Designing an antibody Fv against a DUF4258 domain-containing protein from Chloroflexota

Target sequence: MTRYTRHARSQMALRRISEAEVEEVLRRYHTHYKDRQDNDIYVGHPGGRRVKVVVAKHSEPPLIITAAD

Starting Fv sequence: VH: QVQLVQSGAEVKKPGSSVKVSCKASGGSFSDYTYSWVRQAPGQGLEWMGGIFTLVGTVNYAQKFQGRVTITADESTSTAYMELSSLRSEDTAVYYCARGQPPLDFALAIWGQGTMVTVSS VL: DIQMTQSPSTLSASVGDRVTITCRASRDVFIELAWYQQKPGKAPKLLIYLAHTLQSGVPSRFSGSGSGTEFTLTISSLQPDDFATYYCQQGDSDSPNTFGGGTKVEIK

Predicted starting complex, target first:
């Protein structure tokens, strides 16, 4: 089950990104790369708008540390 | 780069209030959670609460609920912590701190601390 | 609130020793766990976050392990600069943050 940090939930609320949209990005992303700290970054377009999801490295189940549009 | 600069030491009487400031300089203030952590002489670290400055959302430790007020002023890049009904047990160093994006719980940047002494 | 129990409260060690400090959470905090070092008269310094990730500028002799409720900070070969007090801290999204009680590492 995907988990969310407090920072991730705050950013999602601010940007009106739902957990469902995050889950969709993790299933149907078009871009995946790693940041400087080796976290996984996924980008997709759930519902036709861009959503970027950052997943903590070595997290299983996934820990979402932020999301942005 | 960013520095958290706190207001100076204070001596207070029991029953009064103290308000400590924490100014972010040399970097941005917005979009961070600023936490307040205190440490009584010879004791451990105690998290008091924090504020997410973009939304103004505040979270307090249960122990301090009702006595602590945490605020932020975007225009001066300053976070504040006010503790009321002071007792001698509140004598401590009070730190402000914040995380680095994307993690706000992991406090990477700390102020220098503010000594608050509560005595008769 | 989540209680963080840290052990031992004090340990004596010599330069070159392998030092292990443990931290137990009263509930599952997954990997939302940080470790700090503090020297007298100074603010704490972040060492490790997300239970395992070394903060930039922290020597590689420091490492963290664990998930859920049990966590360990290890110093593989203690150096003179490492005599200090160490704290764990959880950042669970559903709870106020809390610190462990601290572990003082003293010269033997």
């Amino acid at each position: 089950m995907t988990r969310y940090t407090r920072h991730a939930r705050s950013q999602m609320a601010l940007r009106r990104i739902s957990e469902a949209e995050v889950e969709e990005v993790l299933r149907r992303y078009h871009t995946h790369y790693k940041d400087r700290q080796d976290n996984d970054i996924y980008v997709g377009h759930p519902g036709g708008r861009r959503v970027k999801v950052v997943v903590a490295k070595h997290s299983e189940p996934p820990l979402i540390i932020t999301a942005a549009d | 780069q960013v520095q958290l600069v706190q207001s100076g030491a204070e001596v207070k009487k029991p029953g009064s209030s103290v308000k400590v400031s924490c100014k972010a300089s040399g970097g941005s203030f917005s979009d961070y959670t600023y936490s307040w952590v205190r440490q009584a002489p010879g004791q451990g670290l105690e998290w008091m609460g924090g504020i997410f400055t973009l939304v103004g959302t505040v979270n307090y430790a249960q122990k301090f609920q009702g006595r602590v007020t945490i605020t932020a002023d975007e225009s001066t890049s300053t976070a504040y912590m006010e503790l009321s009904s002071l007792r001698s047990e509140d004598t401590a160093v009070y730190y402000c701190a914040r995380g680095q994006p994307p993690l706000d719980f992991a406090l990477a940047i700390w102020g220098q601390g503010t000594m608050v002494t509560v005595s008769s | 609130d989540i209680q963080m129990t840290q052990s031992p409260s004090t340990l004596s060690a010599s330069v070159g020793d392998r030092v292990t400090i443990t931290c137990r959470a009263s509930r599952d905090v997954f990997i939302e766990l940080a470790w700090y070092q503090q020297k007298p008269g100074k603010a704490p310094k972040l060492l490790i976050y997300l239970a395992h990730t070394l903060q930039s500028g922290v020597p590689s002799r420091f490492s963290g392990s664990g998930s859920g409720t049990e966590f360990t900070l290890t110093i593989s070969s203690l150096q003179p600069d490492d005599f200090a007090t160490y704290y764990c801290q959880q950042g669970d999204s559903d709870s106020p943050n809390t610190f462990g009680g601290g572990t003082k590492v003293e010269i033997k």

The site comprised the target's helical residues R6, H7, R9, S10, Q11 and L14, strand residues I65 and T66, and loop residues R3, Y4, T5, Q37, A56 to S59 and L63. Numbering runs sequentially along each chain, and residues labelled heavy-chain or light-chain belong to the binder. All structures and binding effects here were computed, not measured. Each step began from the best design so far and was compared with it.

Step 1 introduced heavy-chain P102E in CDR-H3. The starting design could not be placed reliably on the target, so the proline had no assignable contacts. Once P102E was introduced, the Fv was predicted to bind more tightly, and the mutation was kept. The glutamate lay against target H7 and T66. Its reach, or the backbone freedom gained by removing proline, may have helped the loop settle.

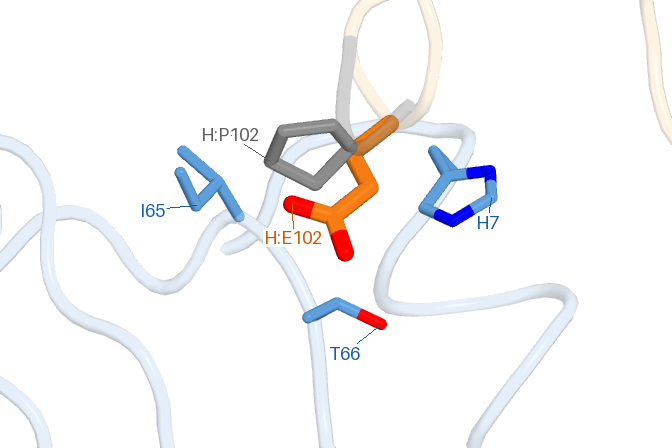
Heavy-chain P102E near target H7, I65 and T66, with the old side chain gray, the new one orange and target residues blue. The close-ups each come from a single predicted structure, whose polar contacts are dashed; the text counts only contacts that most of the models share.

Step 2 combined heavy-chain E102T with light-chain D28Y and L50F. E102 had rested on target H7 and T66, D28 in CDR-L1 had formed a salt bridge with target R3, and L50 in CDR-L2 had grazed target A56 and L63. With these mutations, predicted affinity fell, and they were dropped. The variant had no dependable placement. Losing the salt bridge or shortening residue 102 could have been responsible, but the effects were not separated.

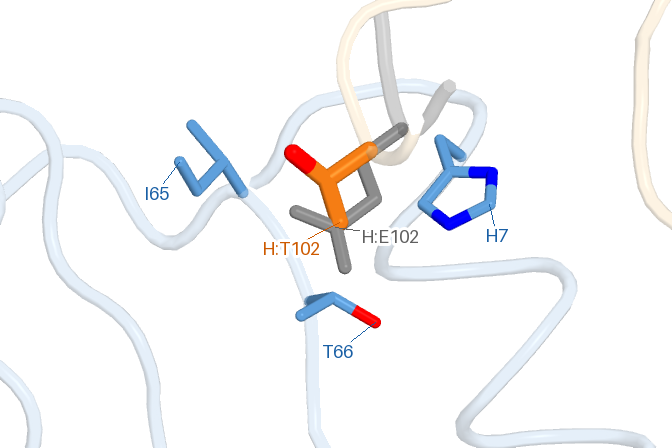
Heavy-chain E102T with target H7, I65 and T66.

Step 3 tried heavy-chain L54I in CDR-H2, where the leucine leaned on target L14. The mutation was computed to be about neutral for binding, and leucine stayed. Isoleucine only brushed L14, suggesting that close packing there contributed little.

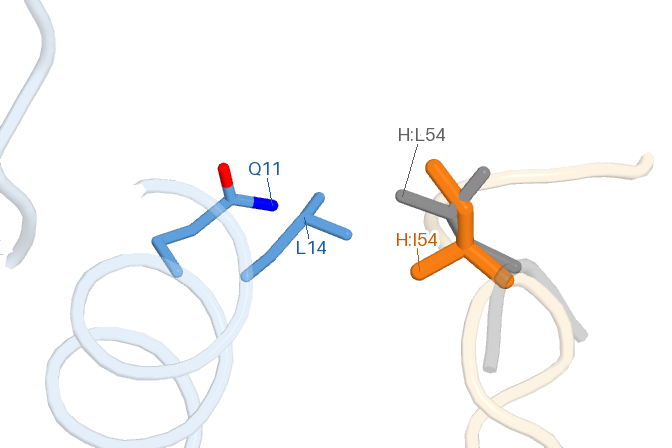
Heavy-chain L54I with target Q11 and L14.

Step 4 made light-chain S93A in CDR-L3. The serine had hydrogen-bonded to the backbone of target Y4, sat against T5 and R6, and bonded to R6 through its own backbone. There was reason to expect that S93A strengthened binding, and it was carried forward. Alanine lost the Y4 bond but kept the rest. The hydroxyl may not have repaid the cost of shedding water in this close-fitting spot.

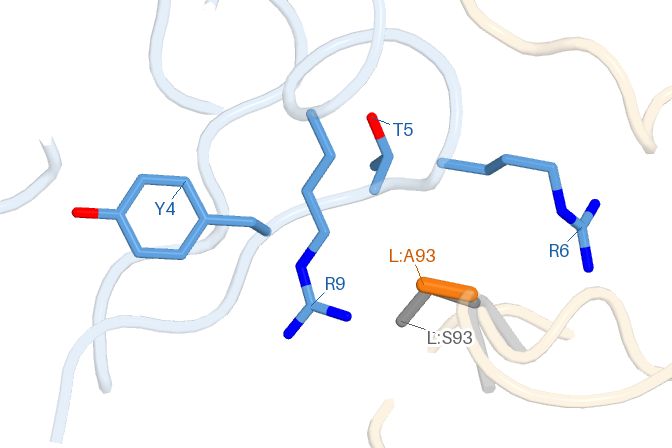
Light-chain S93A with target Y4, T5, R6 and R9.

Step 5 changed the same position with light-chain A93D, replacing the methyl group beside target T5 and R6. Once aspartate was introduced, the modelled Fv became a weaker binder, so alanine remained. Aspartate kept the existing contacts and added a salt bridge to target R9, while hydrogen bonds appeared from the heavy-chain P101 backbone to target H7 and from light-chain N97 to target R6. These gains did not explain the result. As with serine, burying a polar group may have cost more than it returned.

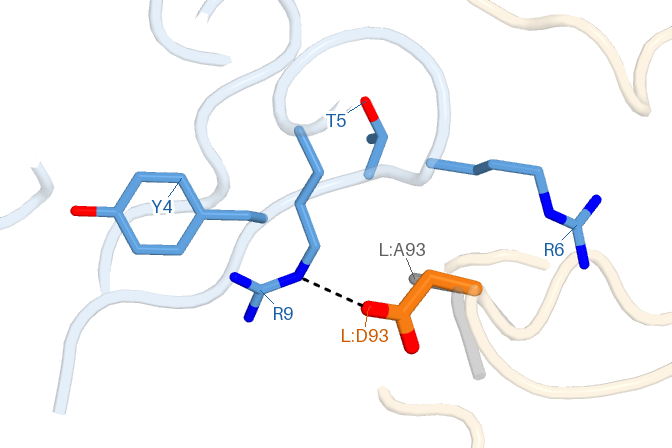
Light-chain A93D with target Y4, T5, R6 and R9.

Step 6 paired light-chain E32D with L50F. E32 in CDR-L1 had lightly touched target Y4, T5 and L63, and L50 had skimmed A56 and L63. With this pair, predicted affinity fell sharply, and both were discarded. The Fv again lacked a reliable position on the target. L50F was shared with step 2, so a bulky ring there was a suspect, although it was never tested alone.

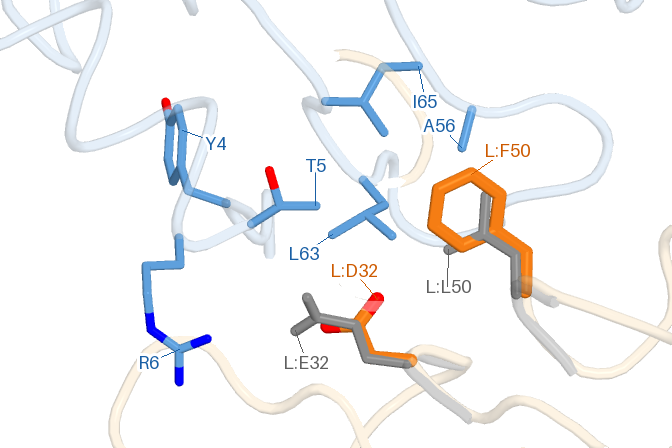
Light-chain L50F and E32D, laid onto the earlier design's pose, with target Y4, T5, R6, A56, L63 and I65.

Step 7 brought light-chain H52R and T53S into CDR-L2, where the histidine had packed against target H58 and the threonine against target K57. The pair was predicted to be favorable for binding and joined the best design so far. Each new residue kept only a faint contact with the same partner. The contacts gave no clear reason for the gain.

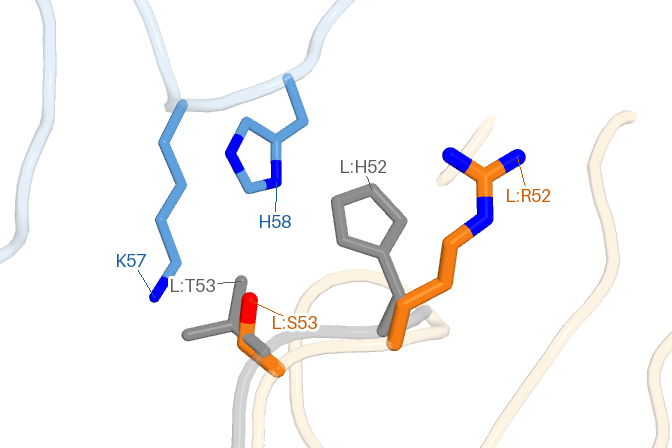
Light-chain H52R and T53S with target K57 and H58.

Step 8 tested heavy-chain V55W in CDR-H2, where the valine rested on target L14. There was reason to expect weaker binding from V55W, and valine was retained. Tryptophan also lay on L14 and found no additional partner, so its much larger ring may have been awkward to accommodate.

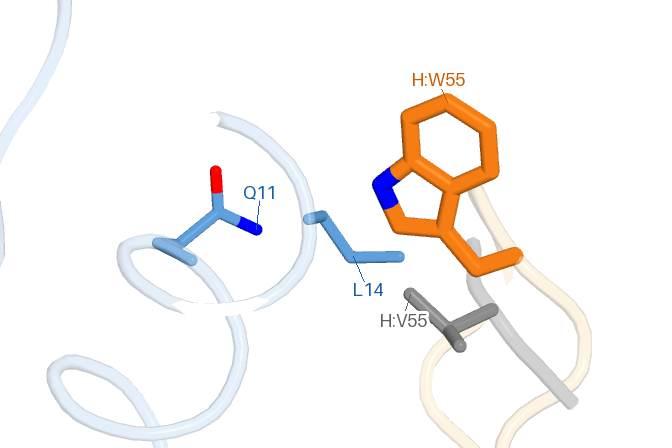
Heavy-chain V55W with target Q11 and L14.

Step 9 altered CDR-L1 with light-chain F30S, I31L and E32L. F30 had covered target R3, S59, E60, P61 and L63, I31 had touched L63, and E32 by then lay against T5 and L63. Once all three were introduced, the Fv became a tighter binder in the prediction, and they were kept. S30 contacted only R3, L31 met S59, and L32 packed against L63. Light-chain D28 gained a backbone hydrogen bond to target R3, and light-chain D92 and D94 formed salt bridges with target R3 and R9 respectively, while heavy-chain F52 lost contact with target H7. The reshaped loop may have let the acidic residues reach the arginines, though no single mutation could be credited.

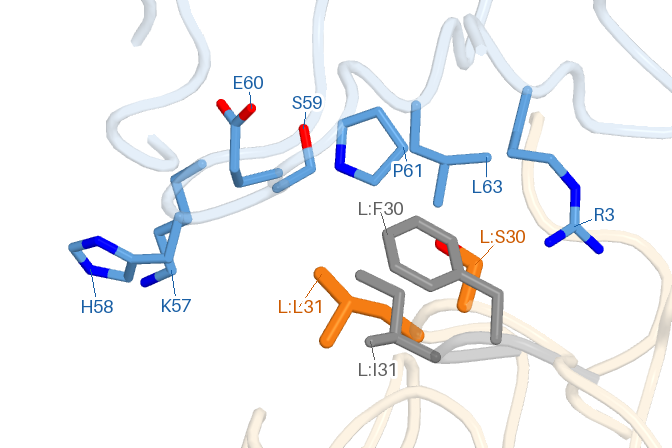
Light-chain F30S and I31L with target R3, K57 to P61 and L63.

Step 10 combined heavy-chain F52T, T57I and A108E with light-chain N97D. F52 had lain against target S10, T57 and A108 had no lasting target contacts, and N97 in CDR-L3 had hydrogen-bonded to target R6. With these mutations, computed affinity rose, and all four were carried forward. D97 now formed a salt bridge with R6, while none of the new heavy-chain residues touched the target consistently. The added charge pairing was a plausible cause, but it was not isolated.

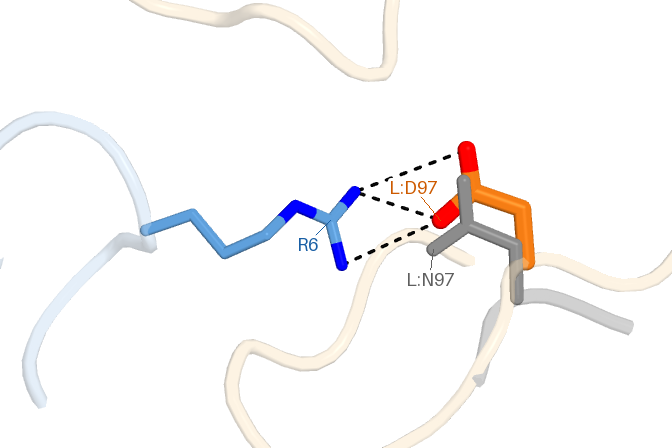
Light-chain N97D with target R6.

Step 11 tried heavy-chain V55I, at a valine that now only grazed target S10. The mutation was predicted to be roughly neutral for binding and was not adopted. Isoleucine made the same marginal contact. Taken with step 8, this suggested that the position tolerated a little extra bulk but gained nothing from it.

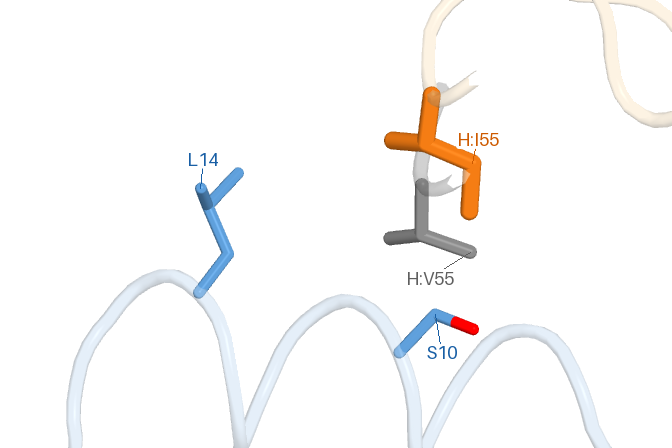
Heavy-chain V55I with target S10 and L14.

Step 12 made heavy-chain D104S in CDR-H3, where the aspartate packed against target R6 and formed a salt bridge with it. There was reason to expect that D104S made binding much weaker, so aspartate stayed. Serine, shorter and uncharged, scarcely reached R6. This single change implied that the pairing was central to the interface, and that light-chain D97 could not make up for its loss.

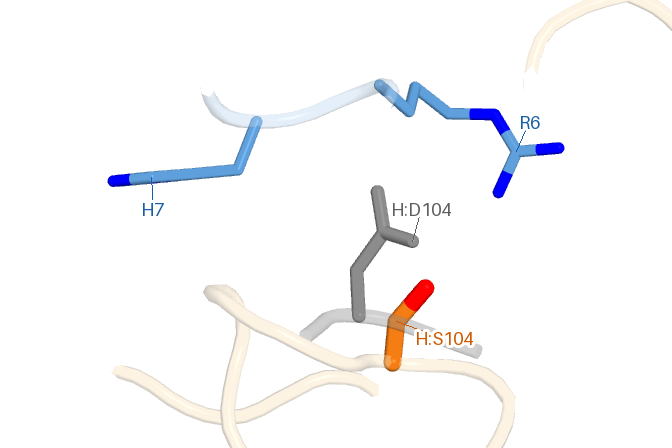
Heavy-chain D104S with target R6 and H7.

Step 13 joined heavy-chain V58T to the light-chain reversion L32E. V58 had no persistent target contact, and L32 sat against target L63. Once both were introduced, the Fv was predicted to be a weaker binder, and they were set aside. T58 stayed clear of the target, E32 touched T5 and L63, and heavy-chain E102 lost its contact with target I65. A carboxylate probably suited the nonpolar L63 less well than leucine did, although V58T may have contributed.

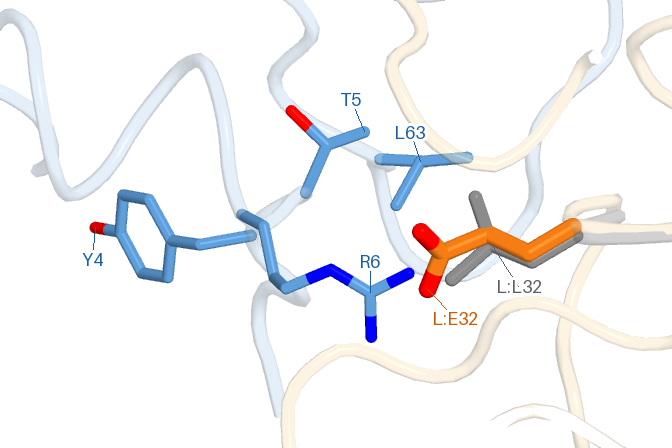
Light-chain L32E with target Y4, T5, R6 and L63.

Step 14 tested heavy-chain E102D, shortening the side chain that lay across target H7, I65 and T66. With E102D, modelled affinity fell, and glutamate was retained. Aspartate still met H7 and I65 and added a hydrogen bond to H7, but no longer touched T66. Since the charge was unchanged, glutamate's extra length appeared to matter.

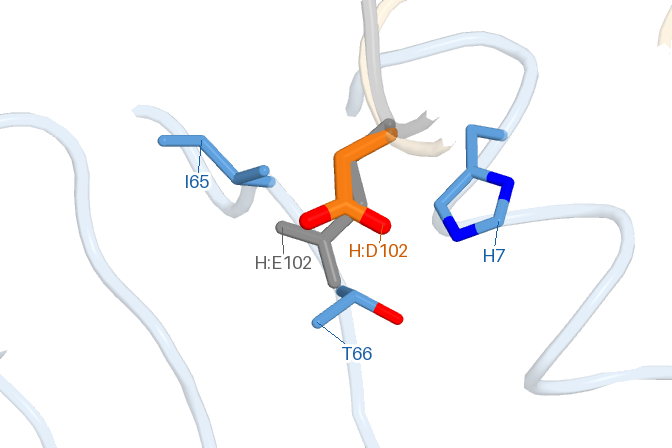
Heavy-chain E102D with target H7, I65 and T66.

Step 15 combined heavy-chain T52W, T53H and V58T with light-chain L31I. Of the old residues, only L31 had a steady partner, target S59. The set was predicted to be unfavorable for binding and was dropped. W52 reached target H7, I31 touched S59 and L63, and H53 and T58 made no lasting contact. Heavy-chain D104 lost its packing against target R6, which may have outweighed the new contacts, but the responsible mutation was unclear.

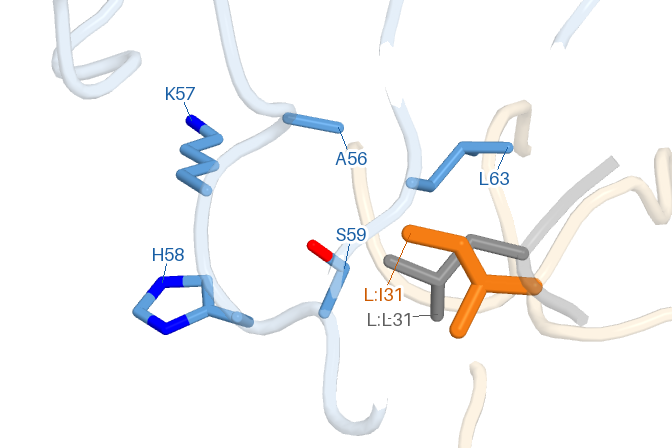
Light-chain L31I with target A56, K57, H58, S59 and L63.

Step 16 introduced heavy-chain L54G, V58T and Q100M. L54 had brushed target Q11 and L14, while the other two had no stable contacts. There was reason to expect binding to be about the same, and the best design so far was left unchanged. None of the replacements engaged the target. As in step 3, position 54 seemed to contribute little.

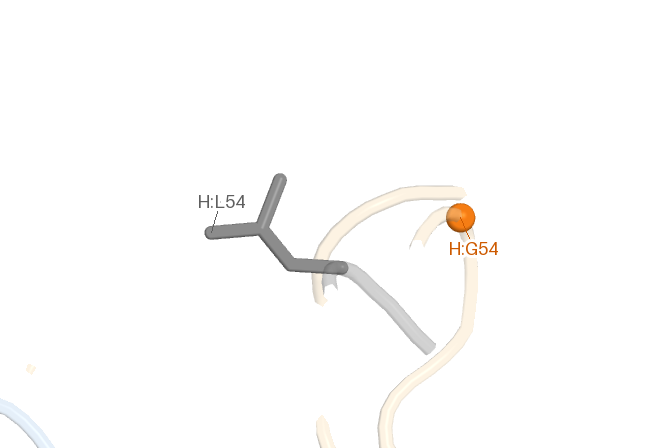
Heavy-chain L54G, with the old binder laid onto the new pose and no target residue close enough to be drawn.

Step 17 made light-chain D28N, S30N and R52K. D28 had held target R3 through a salt bridge and a backbone hydrogen bond, S30 had rested on R3, and R52 had skimmed target H58. Once these were introduced, the Fv became a far weaker binder in the prediction, and they were rejected. N28 only grazed R3, N30 lightly touched R3, S59, P61 and L63, and K52 remained marginal at H58. Losing the charge at 28 was the likeliest cause, in keeping with step 2, though neither step isolated it.

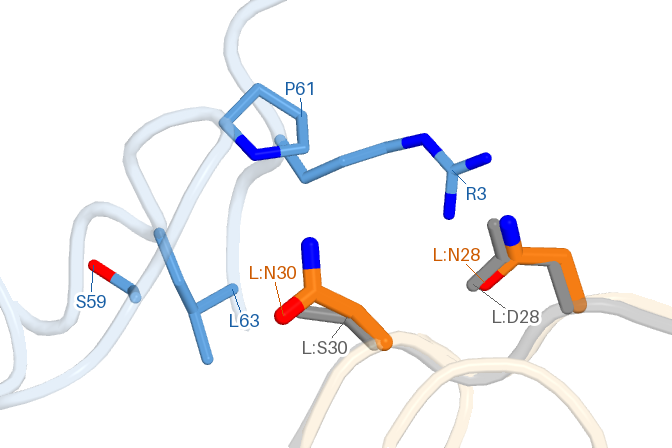
Light-chain S30N and D28N with target R3, S59, P61 and L63.

The best design overall came from step 10. It carried heavy-chain F52T, T57I, P102E and A108E, and light-chain F30S, I31L, E32L, H52R, T53S, S93A and N97D. It was predicted to bind far better than the starting Fv, with a confidently modelled interface.

Final Fv sequence: VH: QVQLVQSGAEVKKPGSSVKVSCKASGGSFSDYTYSWVRQAPGQGLEWMGGITTLVGIVNYAQKFQGRVTITADESTSTAYMELSSLRSEDTAVYYCARGQPELDFALEIWGQGTMVTVSS VL: DIQMTQSPSTLSASVGDRVTITCRASRDVSLLLAWYQQKPGKAPKLLIYLARSLQSGVPSRFSGSGSGTEFTLTISSLQPDDFATYYCQQGDADSPDTFGGGTKVEIK

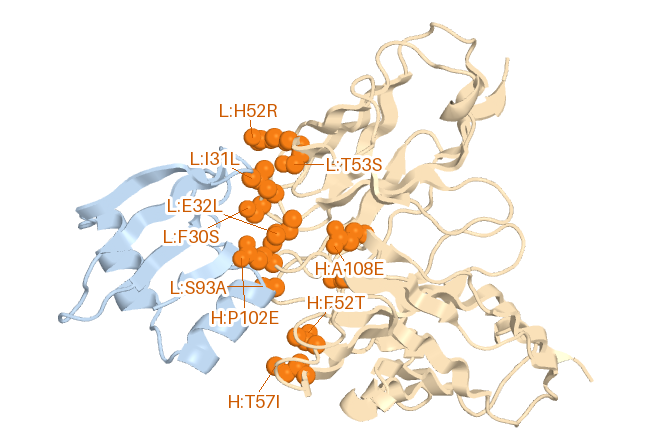
The whole final complex, with the target pale blue, the binder pale orange and side chains that differ from the start as orange spheres.

Overall, the predictions favored acidic side chains facing the target's N-terminal arginines: heavy-chain D104 and light-chain D97 at R6, light-chain D28 and D92 at R3, and light-chain D94 at R9. D104 had the most direct support. They also favored glutamate at heavy-chain 102, long enough to span target H7, I65 and T66, next to the backbone hydrogen bond from heavy-chain P101 to target H7. A small nonpolar residue suited light-chain 93, against target T5 and R6. With less certainty, serine at light-chain 30 and leucines at 31 and 32 suited target R3, S59 and L63 respectively.

The predictions argued against neutralizing heavy-chain D104, shortening heavy-chain E102, placing aspartate at light-chain 93 or putting tryptophan at heavy-chain 55. On the evidence of combined mutations only, they also discouraged replacing light-chain D28 or introducing light-chain L50F. An added hydrogen bond or salt bridge did not by itself ensure stronger predicted binding.